Improving a minibinder against a glyoxalase family protein

The target was a glyoxalase/bleomycin resistance/extradiol dioxygenase family protein from Alphaproteobacteria, possibly a single domain of it. Its site ran from the N-terminus through a helical turn and along a strand, and took in a neighboring strand and loop.

Target sequence: MRWEREMLDHVSIGITDREKSKNFYDAVLSTIGFKMVADYGETIAYGPSREDPFLWLIEHKDIGHARGFHCAFRAPDRNSIHAFHAAALTSGGKDNGGPGKRDYEENYYAAFVLDPDGNRIEAVCFNPE

Starting minibinder, 79 residues: MTDSEKLLALLEELRALPKEDNYLRYTLRKYRNEKGEVAAVSLVVNGPYIDDEGEERRQYFELFFRPPGAEIVSSEVDN

The predicted pose of the binder on its target:
């Protein structure tokens, strides 16, 4: 059975400090194959390639901590999920659930972090080991 | 289902979400192609909430749903 094409084209989130968020996302997303692919000053984007900007960071100095927002990224393997989590803890993020198996479904392996503005970011893979 | 049919089904599900909630205020937008068909939809949160300390804060995020290759020539708020 083939899955239907995904309709989610991109996601935009609010950040309060471009430099703090860039430091966090450069470090964290590089561990799972994403890089900054666009930089317009108060707006920057990350994706797997310059042709696929997926996560957009929009600077709004008047936002509060994100409440209830959660975004998960597919990671290539379990090692990259450990690297994702470690990078977050050294780049201005906070721990929100260490790397490990979860009982949500078969082979679900994930880590959870908070970015500097409280956005909950997850890396997940379904590799059997 | 066609991409347009999936988008319309998604839009109906989004329309059913609570619009006046203490946690989340959002706007839905429709995007149309040259034939007038819905070719993309977005959910935008850009407005105030009251935090646990009683302070008015603003939250911003947007989810943009666009099947690959869809072209857009106009947009409007979905009321």

All structures and outcomes here were computed from models of the interface, and none was measured.

At the start, the binder's third strand paired with the target's backbone, with binder Y60, E62 and F64 hydrogen-bonding along target D9 to G14. Binder F61, L63 and F65 met hydrophobic side chains alongside. At one end, binder R58 and Y49 reached the target loop spanning H60 to R67. At the other, the binder's first helix and R66 lay against target M7. Each step applied swaps to the best binder so far, called the baseline, and they were carried forward only if the prediction improved.

Step 1 combined Y60Q, L63V and F64Y, and predicted binding was far weaker. Binder Y60 had covered target S12, I13, G14, I58 and H60, while L63 had rested on target V11 and F64 on target D9 and H10. The variant could not be placed reliably. Losing a ring and shortening a hydrophobic side chain may have undermined the pairing strand.

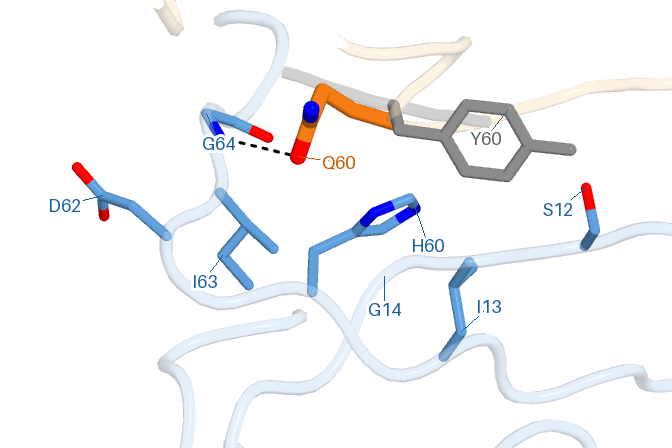
Y60Q is shown with the old side chain gray, the new one orange, and target residues including S12, I13, G14 and H60 blue. Only one of the repeated predictions is pictured each time, with dashes for its possible hydrogen bonds; some don't hold up in repeat predictions, and the text doesn't count them.

Step 2, D3G with Y60F, left predicted binding about the same. Phenylalanine kept the tyrosine's packing partners and its backbone bond to target G14, suggesting that the hydroxyl was dispensable. The glycine in the first helix only grazed target M7.

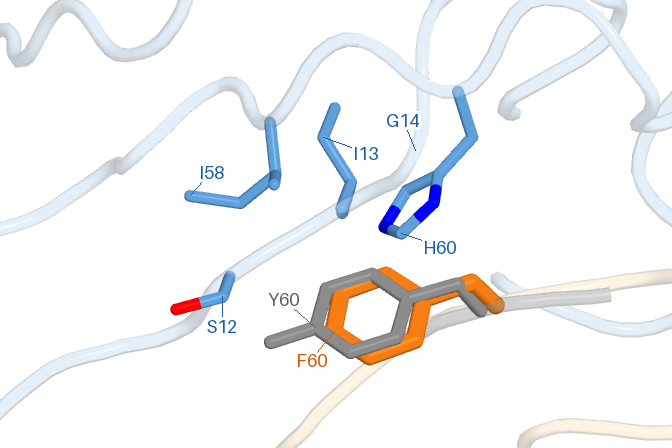
Y60F is shown among target S12, I13, G14, I58 and H60.

In step 3, R58A and R66S were expected to reduce affinity. Alanine kept the backbone bond to target G64 but gave up a salt bridge to target D62 and a hydrogen bond to target H60. Serine likewise held the backbone of target M7 but no longer lay against target D9. Backbone pairing apparently could not make up for the missing side chains.

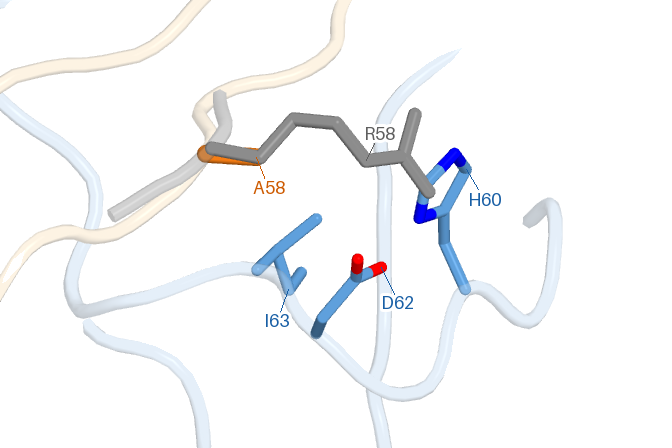
R58A appears beside target H60, D62 and I63.

Step 4 brought K6R, D52E and R58E, and the design was predicted to bind far worse. The original residues had formed salt bridges with target E4, R67 and D62, respectively. No dependable arrangement emerged for the variant. Only R58E reversed a charge, so repulsion from target D62 was a plausible cause, though not an isolated one.

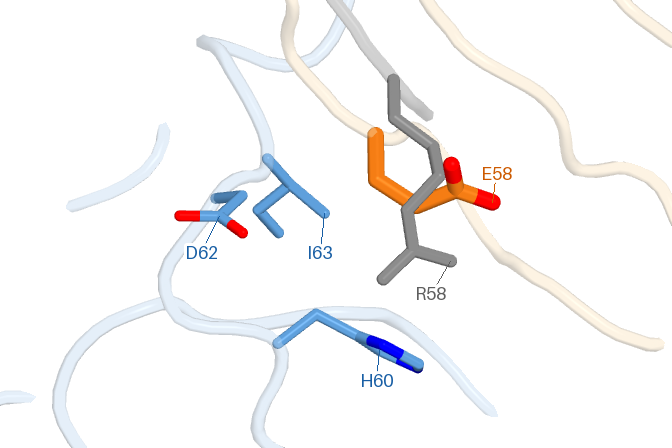
R58E is drawn with target H60, D62 and I63.

With D3A, Y23F and I50F in step 5, predicted affinity hardly moved. Binder positions 3 and 23 had no lasting contact before or after. Position 50, in the second strand, gained a backbone hydrogen bond to target R67 without evident benefit.

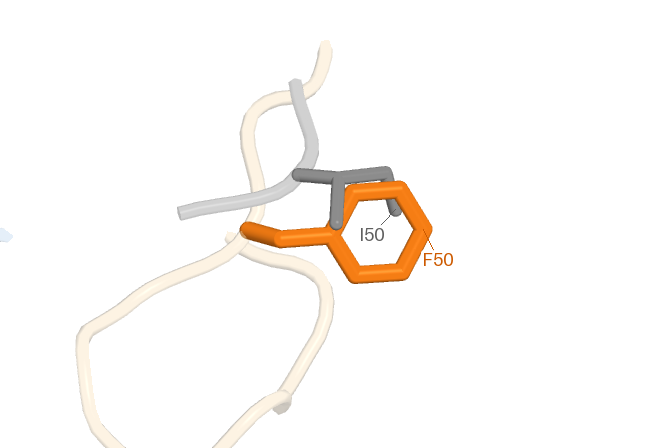
I50F is shown with no target residue close enough to draw.

Step 6 introduced L7P, R66L and P68D, which were predicted to diminish binding sharply. Binder L7 had leaned on target M7, R66 had engaged target M7 and D9, and P68 had brushed target E6. The variant's position was uncertain. Proline may have disrupted the helix, and the more negative binder loop may have suited this acidic patch poorly.

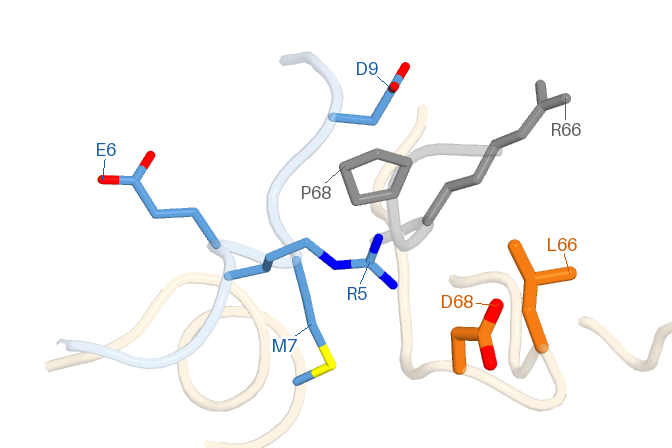
R66L and P68D are laid onto the earlier design's pose beside target R5, E6, M7 and D9.

A16K and K35D, in step 7, were expected to make little difference. Both altered charge, in the first helix and a loop respectively, but neither position engaged the target before or after.

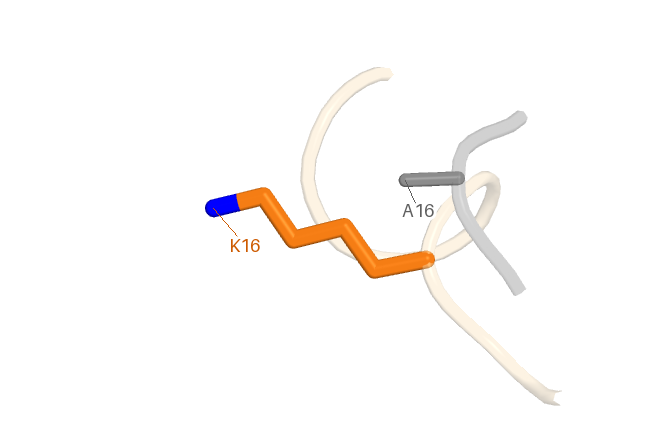
A16K appears with no target residue in drawing range.

Step 8 joined R58V, F64Y and P68D, and predicted binding was weaker. Tyrosine preserved the contacts with target D9 and H10. Valine, like alanine earlier, lost target H60 and D62, again suggesting a role for the long, positive arginine. Aspartate made no stable contact, and binder K6 and P67 lost their hold on target E4 and M7, respectively.

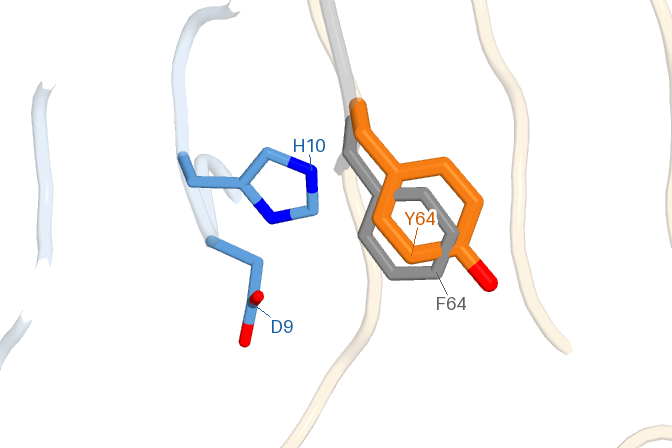
F64Y is shown against target D9 and H10.

Step 9 combined N22D, R25P and F61W, and the design was predicted to bind better. Tryptophan sat on target I13 and F69, as phenylalanine had, and its larger ring may have covered them more fully. The two loop swaps made no lasting contact but could have influenced the binder's shape, so credit could not be assigned. Binder R58 traded its hydrogen bond to target H60 for a backbone bond with target D62, while binder D52 and Q59 lost their links to target R67. This design became the baseline.

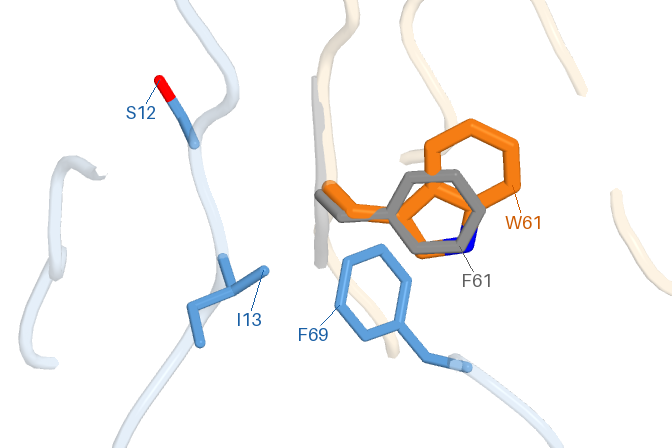
F61W is drawn with target S12, I13 and F69.

In step 10, L8E, E12A and E34A were expected to hurt binding. None of these helix and loop positions held the target before or after. Hydrogen bonds shifted along the target loop, with gains as well as a loss, so the contacts did not explain the result.

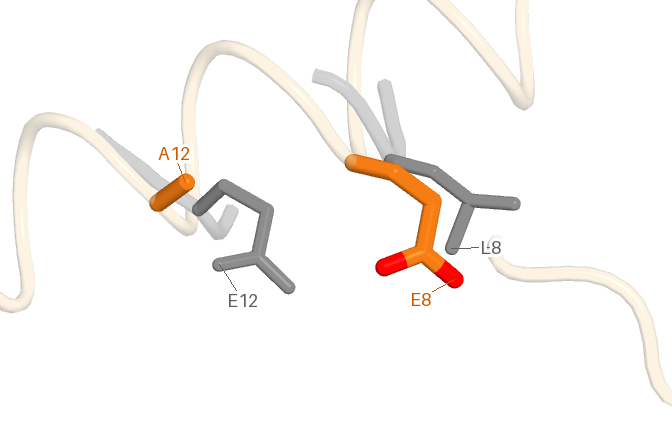
L8E and E12A are shown with no target residue near enough to include.

Step 11 made the swaps L8Q, Y60F and W61H, which were predicted to diminish binding. Binder position 8 stayed out of contact, and phenylalanine kept the packing at position 60. Histidine still met target I13 and F69, but its smaller, more polar ring probably suited that hydrophobic pair less well.

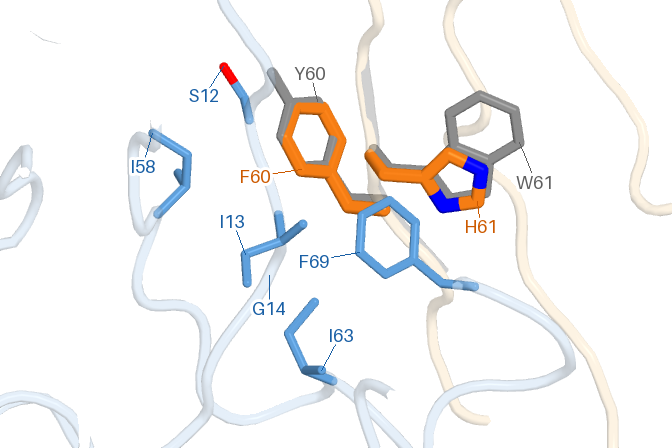
Y60F and W61H appear among target residues including I13, I58 and F69.

After Y49Q and R66L in step 12, predicted binding was much weaker. Glutamine lost the tyrosine's packing against target R67 and its hydrogen bond to the backbone of target H65. Leucine retained the contacts with target M7 and D9 but offered the aspartate no positive charge. Binder Y60 also slipped off target S12 and I13, suggesting a wider disturbance.

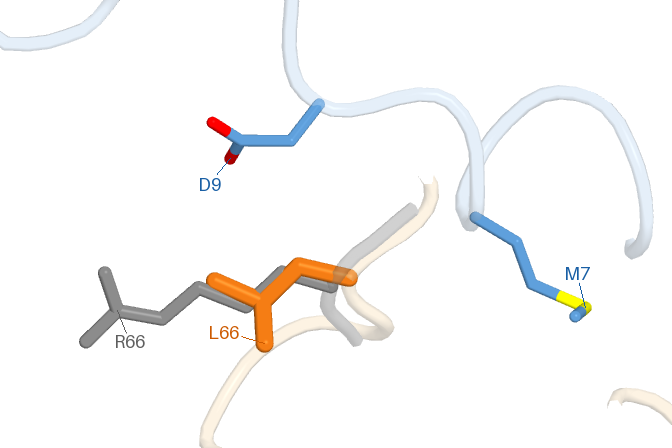
R66L is shown beside target M7 and D9.

Step 13, with A9K, R58H and R66W, was expected to reduce affinity greatly. The lysine made no stable contact. Histidine lost the packing against target H60 and the backbone bond to target D62, while tryptophan lost the backbone bond to target M7. Binder L10 also left target W3, so both ends of the interface seemed to loosen.

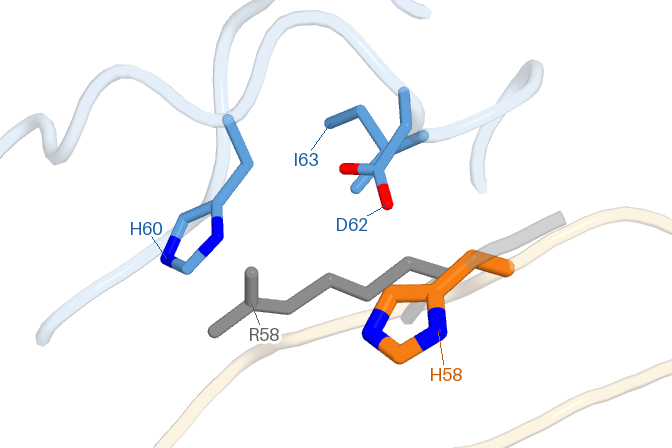
R58H is drawn next to target H60, D62 and I63.

Step 14 paired E20D with L43I, and these were predicted to boost binding. Neither the loop position nor the second-strand position engaged the target before or after, so direct contacts offered no explanation. A subtle adjustment of the binder's own fold was possible. Both swaps joined the baseline.

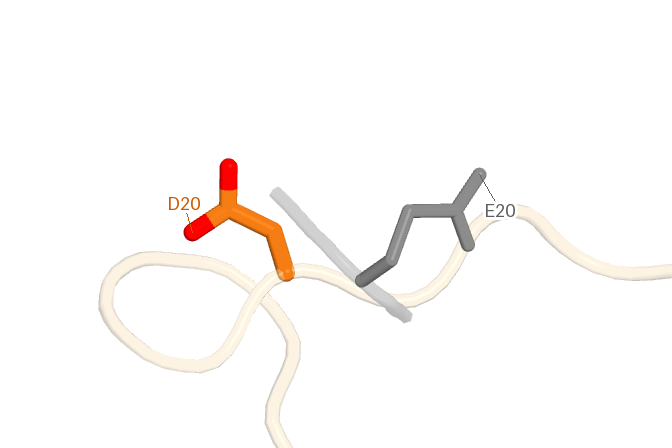
E20D is shown with the old binder laid onto the new pose and no target residue close enough to draw.

With K6H, Q59D and E62V in step 15, the design was predicted to bind much worse. Histidine lay against target W3 and M7 but lost the lysine's salt bridge to target E4. Aspartate gained a salt bridge to target R67, while binder D22 lost its backbone bond to that residue. Valine kept the backbone bond to target S12 and added packing there. The new contacts apparently did not offset what was lost.

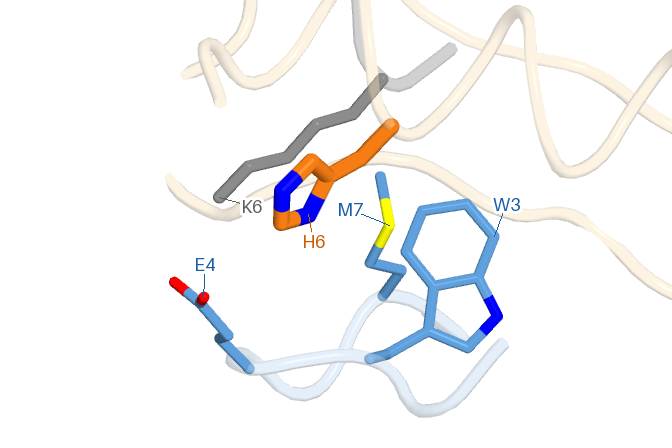
K6H appears with target W3, E4 and M7.

Step 16 introduced Q59L, Y60F and W61F, which were expected to hurt binding badly. Leucine settled against target A66, and both rings kept their partners, but backbone bonds from binder D22 to target R67 and from binder R58 to target D62 disappeared. Together with steps 9 and 11, this suggested a preference for tryptophan at position 61, though it was never varied alone.

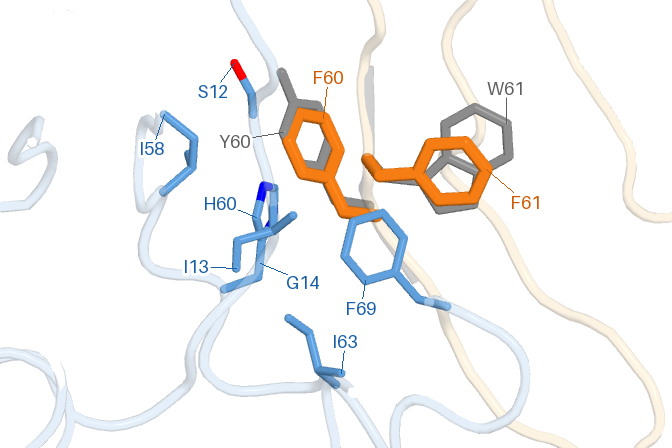
Y60F and W61F are drawn with target residues including I13, I58, H60 and F69.

In step 17, E12A, V44I and E71K made predicted binding far weaker. None had a lasting target contact in either form, leaving the drop unexplained at the interface. Extra bulk in the second strand or the loss of negative charge might have affected the binder itself.

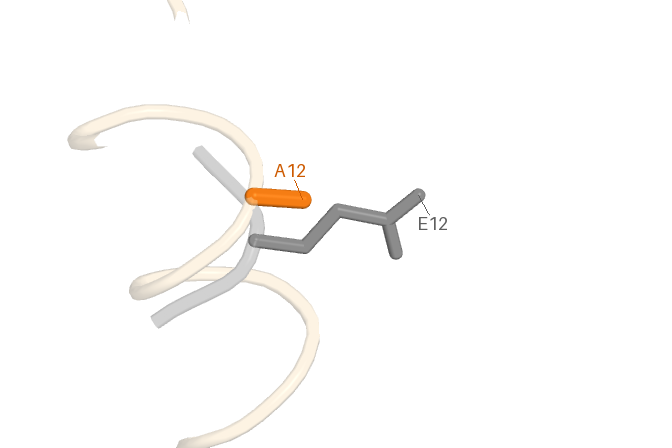
E12A is shown without target residues, none being close enough.

Step 18 combined Y49K, F65Y and R66E, and was expected to reduce affinity severely. In the baseline, binder Y49 rested on target R67, F65 nestled among target W3, M7 and L8, and R66 formed a salt bridge with target D9. The variant could not be positioned with confidence. Like charges facing target R67 and D9, and a hydroxyl in a hydrophobic patch, were all possible causes.

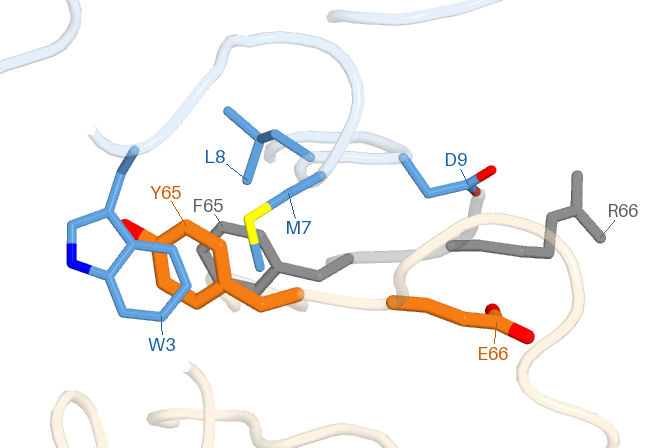
F65Y and R66E appear beside target W3, M7, L8 and D9.

The best design overall was the baseline from step 14, carrying E20D, N22D, R25P, L43I and F61W. It was predicted to bind far better than the starting design, with a confidently modelled interface.

Final sequence: MTDSEKLLALLEELRALPKDDDYLPYTLRKYRNEKGEVAAVSIVVNGPYIDDEGEERRQYWELFFRPPGAEIVSSEVDN

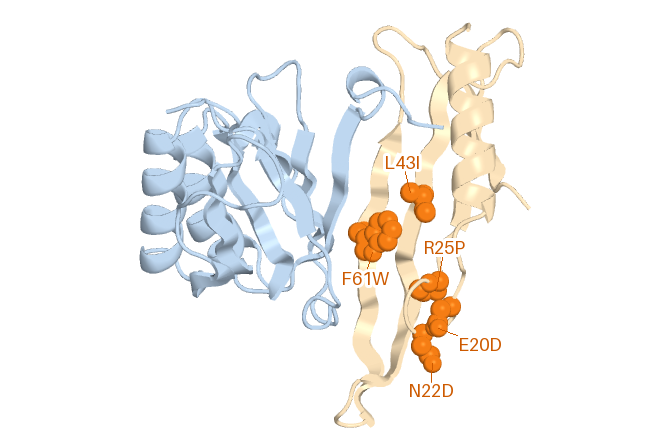
The whole final complex is shown with the target pale blue, the binder pale orange and the side chains that differ from the start as orange spheres.

Against this target, the predictions favored a binder strand paired with the backbone of target D9 to G14 and lined with large hydrophobic side chains. That meant an aromatic ring at binder position 60, tryptophan at 61 over target I13 and F69, leucine at 63 on target V11, and rings at 64 and 65. They also favored positive side chains facing the target's acids, with binder R58 at target D62, binder R66 at target D9 and binder K6 at target E4, along with binder Y49 against target R67.

Designs fared worse in the predictions when they replaced those positive residues or Y49, shrank the ring at 61, or put proline in the first helix, although swaps always came in groups and each preference remained an inference. Added contacts did not guarantee stronger predicted binding, and swaps with no direct contact could move it in either direction.